Q: The target is a bacterial SpoIIAA-like protein: MTDLKVIKTDWEPANRLIVTHISGDLDKEDVIRWEESLQAALDQVEDGGTFRIFVNLHGFTALNFDAHKHFRNIIPLTLAEYGWRVGYVAMFEEEASGLVLSSKRNIRCLAAAHCHQDETKIAKYESLYSSPNERFFTDPEMAEAWIRSIA

The starting minibinder is: SRRERALRALRRLLERLNREQAEVLLEFARIYHQGIVSPTEKALRRFLEEDLGITPSDEEVRLIREALVEYYEEFIEEVRRAIRERS

The two are predicted to dock like this:
């Protein structure tokens, strides 16, 4: 039996921080629930507001190809609605050419921390796609400390 | 070498695929390579069984996964070559 599944998204208004966390071996239905939790948290941000986001994928794996295909687009497409182009979108050949940034409810994403246990992928992403306000980590404690330290 | 063992397992898989199946494998490889999350052995086994109709051994899953994750450029070259040869 696969271990505990975690799907949780919280909005911390005092810190302007969305913390979204998935863990476990998730199927497409689980990933859809995650997408819904992310949207629900974003709905709590006031019009004209800002947020930073901690995308904590530590412990997450996609159960099958169908789950992975749905998973891969959620963060890039969602953050694009809030004016944020993730650094790794260039890896998505077709999606990169069609990605449109907007400013839904005049809300803006200002920074993103990404975390996942895959050391090889994370090292590649940090090397190629990081920026002053977007970083990639294997350690969720380091990721959280960093995203909270940005003022 | 680890590289040669992994690529040999991939080439043996490709000998069992028709053109359409090899194109599906190419899509799988590209999409996973583009993402921050690599396929697990379980996910790869499920793909081979459900999408390609291949029943792999545990060793085959491990080696083909290694080829994809560690030797992506060679993986893609092998799959594209197989697609061309299936004209």

A: All structures here are computed, and every reported effect rests on a prediction of the interface, not on a measurement.

Q: What does Q34L do? Binder loop residue Q34 lies against target M91 and F92, hydrogen-bonding to R72 and the M91 backbone.

A: It ranks lower than the starting design. Leucine keeps the packing but loses those hydrogen bonds, and the missing link to R72 may be the cost.

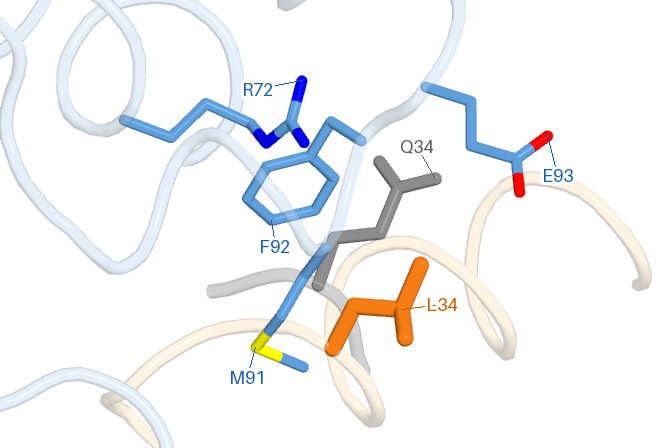
Q34L beside target R72, M91, F92 and E93, with the old side chain gray, the new one orange and target residues blue. These views use one predicted model apiece and draw its polar contacts as dashes; only those that persist from model to model count as bonds in the text.

Q: And Q34F, replacing the same glutamine with an aromatic ring?

A: That is predicted to be harmless, with no gain, so Q34 stays. F34 packs against target M91 and bonds to R72 through its own backbone, which may make up for the lost amide.

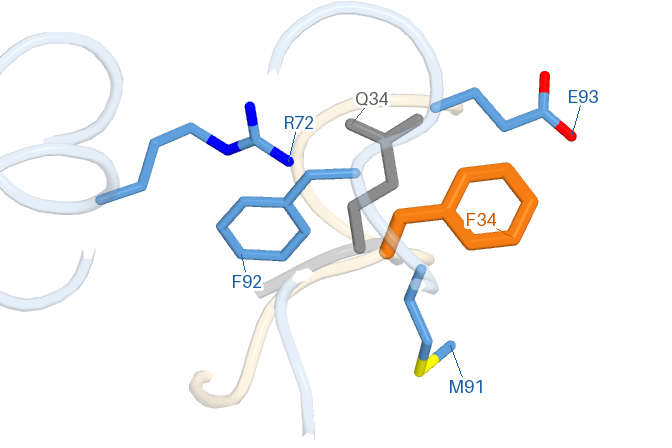
Q34F with target R72, M91, F92 and E93.

Q: Next is E27R/Y32N/Q34I. In the binder's second helix, E27 grazes target F65, while Y32 packs against F65 and H68 and makes a backbone hydrogen bond to K121.

A: This mutant ranks far lower, and its placement on the target is uncertain. Losing both the tyrosine ring and the glutamine amide could matter, but no single mutation can be blamed.

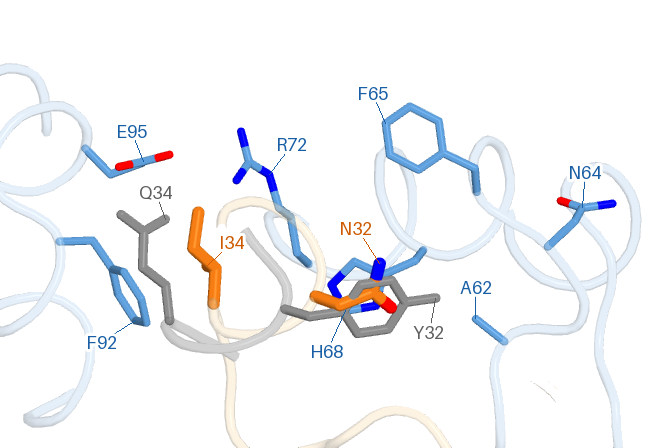
Q34I and Y32N near target F65, H68, R72 and F92.

Q: What about I36D? In the binder loop, I36 packs against target I122, Y125 and F136.

A: It is expected to hurt badly. No reliable pose emerges, probably because a carboxylate is costly to bury among those hydrophobic side chains.

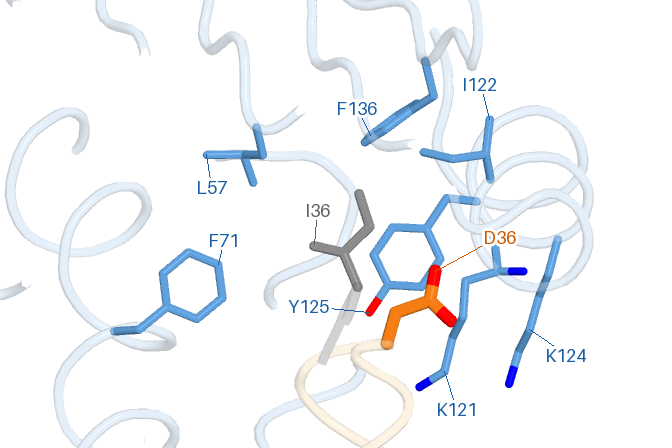
I36D overlaid on the earlier pose, with target I122, Y125 and F136.

Q: How does I31Y/Y32H/Q34F fare? Alongside the positions already met, it changes binder I31, which rests on target F65, K69 and R72.

A: It ranks far lower and has no dependable docked position. Q34F was tolerated alone, so suspicion falls on the bulkier residue at 31, the smaller ring at 32, or the combination.

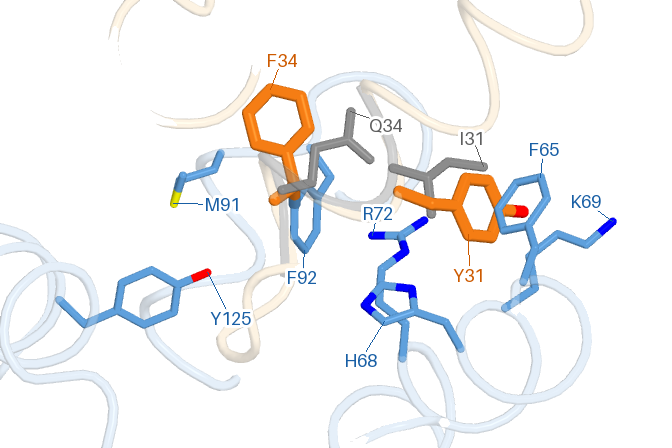
Q34F and I31Y among target F65, K69, R72 and M91.

Q: And E27W alone, where the binder's glutamate only brushes target F65?

A: It is predicted to be very harmful, leaving the binding mode unresolved. The slight original contact does not explain so large an effect.

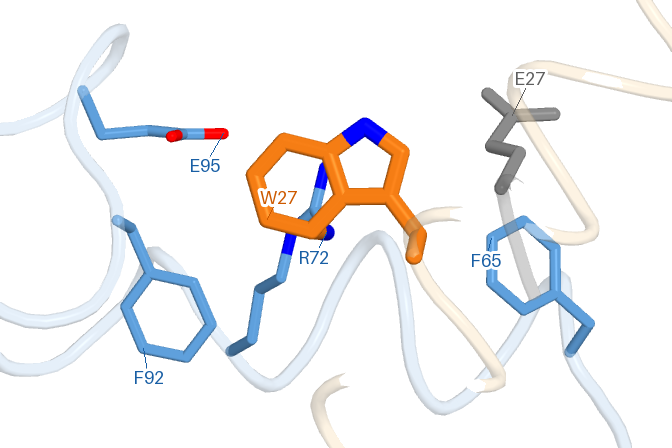
E27W with target F65, R72, F92 and E95.

Q: What happens with V37M? Binder loop residue V37 sits against target F60, F71 and H116.

A: It ranks far higher and becomes the best design so far. Methionine touches the same residues, so its greater length probably fills this aromatic pocket better than valine can. Next door, binder S38 gains a backbone hydrogen bond to target D118.

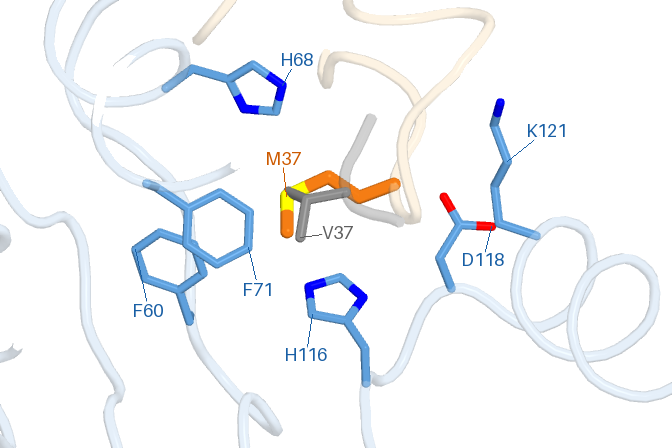
V37M among target F60, F71 and H116.

Q: With M37 in place, what does I31Q do to the binder residue resting on target F65, K69 and R72?

A: It is expected to help, and is carried forward. Q31 keeps that packing, and its backbone now hydrogen-bonds to target H68 and R72. Binder H33 also reaches target M91, and the bonds around Q34 rearrange. A flexible, polar side chain may let the helix settle better beside the lysine and arginine.

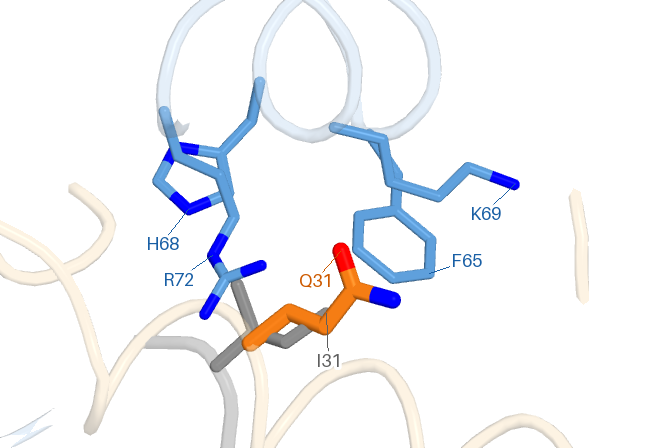
I31Q against target F65, H68, K69 and R72.

Q: Consider Q34N/S38Q/K42R. Binder Q34 now contacts target R72, M91, F92 and E93, S38 bonds to D118, and K42, in the third helix, only skims D25.

A: The mutant ranks far below the best design so far. R42 forms a salt bridge with target D25 and Q38 reaches K121, but the shorter N34 loses R72, F92 and E93. Binder Q31 also loses its backbone bonds. These losses may outweigh the gains, though the mutations cannot be separated.

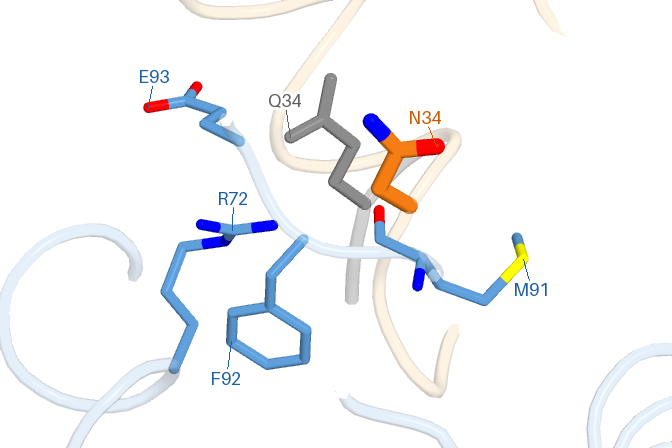
Q34N with target R72, M91, F92 and E93.

Q: What of G35S/A43N/E50G? The backbone of binder G35 bonds to target K121 and Y125. In the third helix, A43 lightly touches target A62, and E50 has no lasting contact.

A: Together they are predicted to be helpful, and all are kept. S35 preserves the backbone bonds, N43 hydrogen-bonds to target T61 and the A62 backbone, and G50 makes no regular contact. Binder I36 adds packing against target H114 and F136. The bonds from N43 are a plausible contributor, but no mutant isolates them.

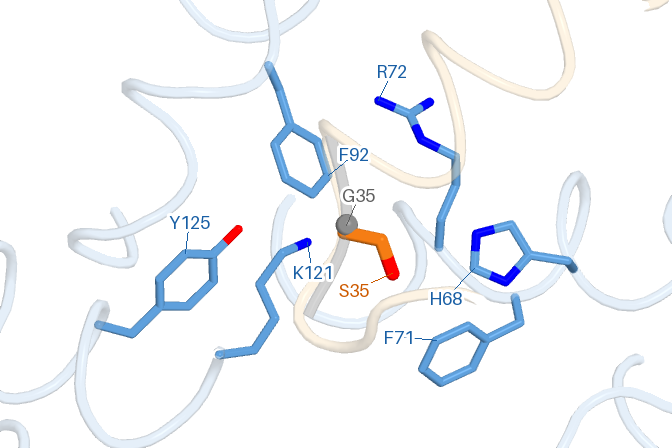
G35S near target H68, F71, K121 and Y125.

Q: And K42H, at the binder lysine that skims target D25?

A: It ranks about level with the best design so far and is not adopted. H42 has no persistent partner, suggesting that this position contributes little.

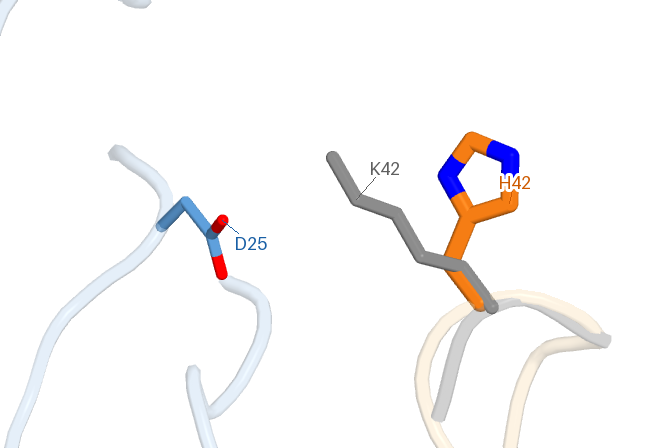
K42H and target D25.

Q: What does I36A do? Binder I36 now lies among target F71, Y88, H114, I122, Y125 and F136.

A: It is expected to hurt severely. Alanine retains only Y125, presumably leaving the pocket largely empty. Binder R30 also loses its salt bridges to target E93 and E94 and approaches the like-charged R72.

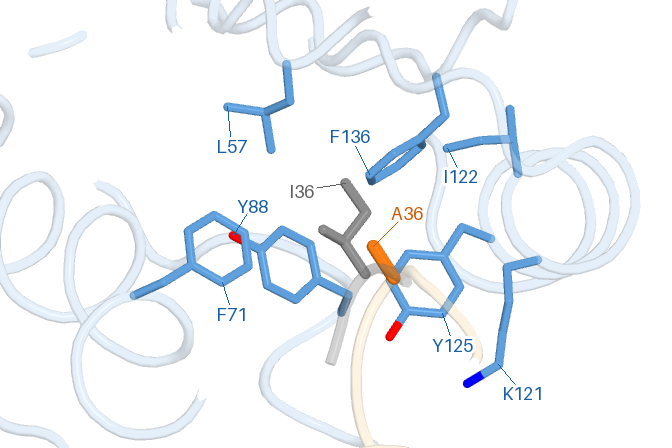
I36A among target F71, Y88, I122, Y125 and F136.

Q: Next comes Y32T/S38K/R46K. Binder Y32 packs against target H68, and S38 bonds to D118. In the third helix, R46 pairs with target D25, and both packs against L63 and bonds to its backbone.

A: It ranks far lower, with no trustworthy pose. Threonine lacks the ring, and lysine has fewer hydrogen-bond donors than arginine, but the individual effects are unknown.

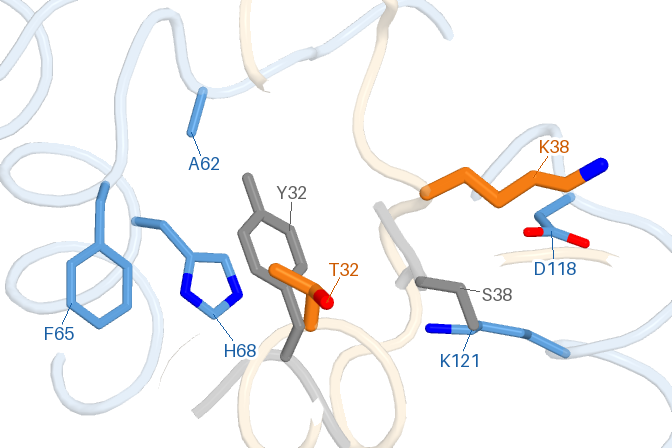
S38K and Y32T near target F65, H68, D118 and K121.

Q: How about S35N, at the binder serine whose backbone holds target K121 and Y125?

A: The prediction is that it is strongly harmful. N35 keeps those bonds and presses against target H68, while binder Q31 loses its bond to H68 and R30 loses its salt bridges. Since glycine and serine are both accommodated, asparagine may be too large here.

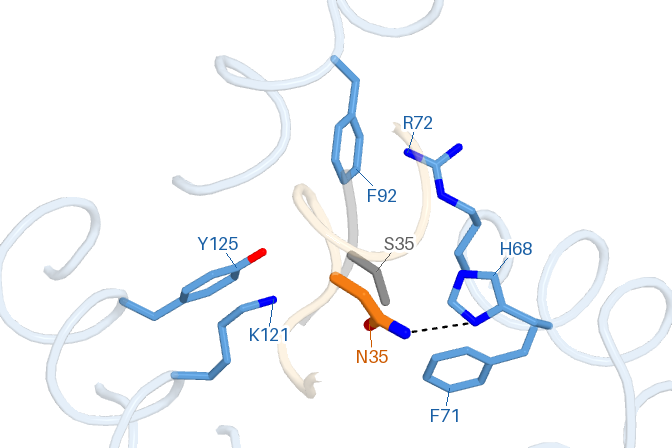
S35N with target H68, F71, K121 and Y125.

Q: And R30K/Q34M/I36V? Binder R30 pairs with target E93 and E94, Q34 bonds to R72 and the E93 backbone, and I36 fills its hydrophobic pocket.

A: This one ranks lower. K30 finds no stable partner, M34 touches only target M91, and V36 keeps just Y125 and F136. Any of these losses could contribute, and a new bond from binder Q31 to target R72 apparently does not compensate.

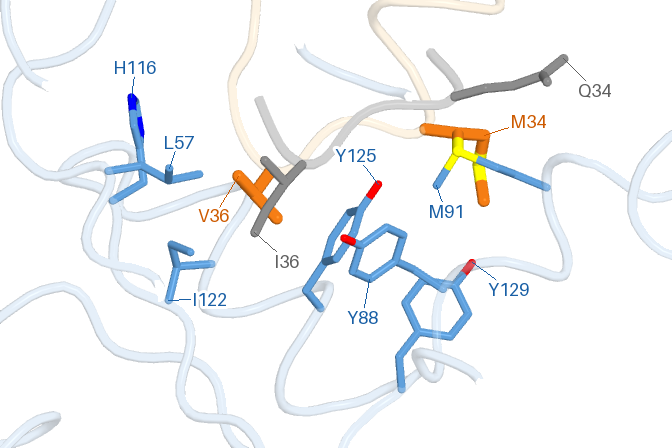
I36V and Q34M near target Y88, M91, I122 and Y125.

Q: What about Q31A/Y32I/R46E? Binder Q31 lies along target F65, K69 and R72, Y32 rests on H68, and R46 engages D25 and L63.

A: It is predicted to be very harmful. The binder docks differently, with A31 against target H68, I32 out of steady contact and E46 just brushing N64. Lost packing and a charge reversal near target D25 may together disfavor the earlier arrangement.

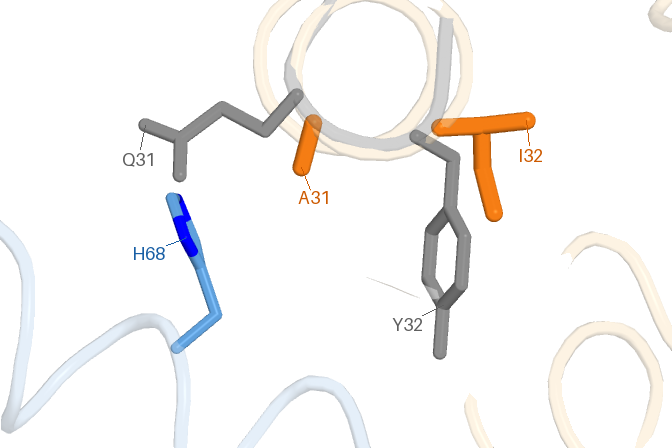
Q31A and Y32I with target H68, the two binders superimposed.

Q: What does I36L do in the pocket around target Y88, I122, Y125 and F136?

A: Its rank is essentially unchanged, and I36 stays. Leucine reaches target Y88, Y125 and F136, and its similar hydrophobic bulk seems sufficient. Binder R30 loses its salt bridges here too, so they appear dispensable.

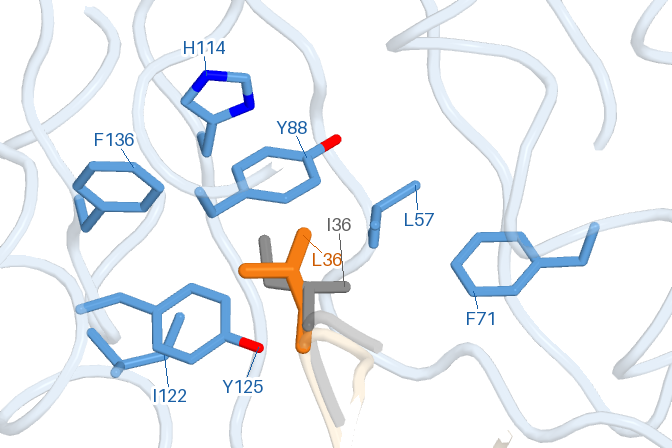
I36L among target Y88, I122, Y125 and F136.

Q: And M37F, where the binder's methionine meets target F60, F71 and H116?

A: It is predicted to be harmless but no better, so M37 is retained. Phenylalanine keeps those neighbors and adds target H68 and D118. Methionine may already fill the space well enough.

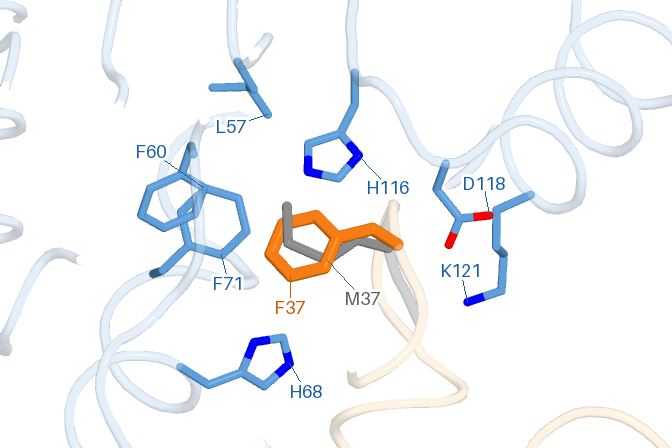
M37F with target F60, H68, F71, H116 and D118.

Q: Which design is best overall?

A: The one carrying I31Q/G35S/V37M/A43N/E50G, which ranks far higher than the start and has a confidently predicted interface.

Its sequence is: SRRERALRALRRLLERLNREQAEVLLEFARQYHQSIMSPTEKNLRRFLEGDLGITPSDEEVRLIREALVEYYEEFIEEVRRAIRERS

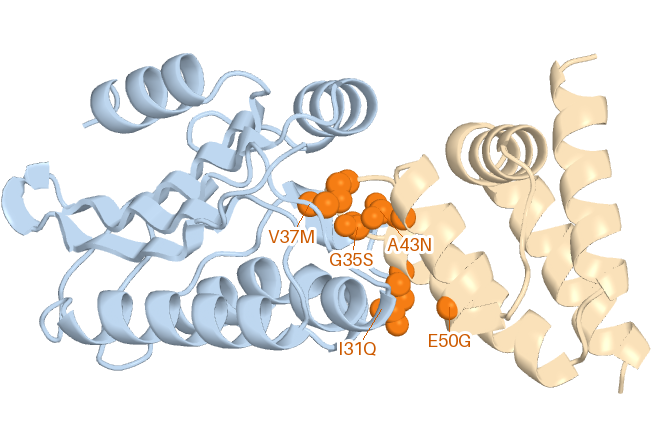
The final complex, with the target pale blue, the binder pale orange and side chains that differ from the start as orange spheres.

Q: What does this target want from a binder?

A: The predictions favor a loop with large hydrophobic side chains in neighboring pockets. Binder position 36 suits isoleucine or leucine, against target Y88, Y125 and F136. Position 37 suits methionine or phenylalanine, against target F60, F71 and H116. Binder position 35 is best kept small, with its backbone bonded to target K121 and Y125.

Glutamine is favored at binder position 31, beside target F65, K69 and R72. At 34, glutamine or phenylalanine preserves a link to target R72. Binder Y32 on target H68, N43 near T61 and A62, and R46 at D25 and L63 are worth keeping, although their support comes only from combined mutations.

The predictions argue against aspartate or alanine at binder position 36, asparagine at 35, leucine at 34 and tryptophan at 27. They reward well-filled pockets more consistently than salt bridges at the rim.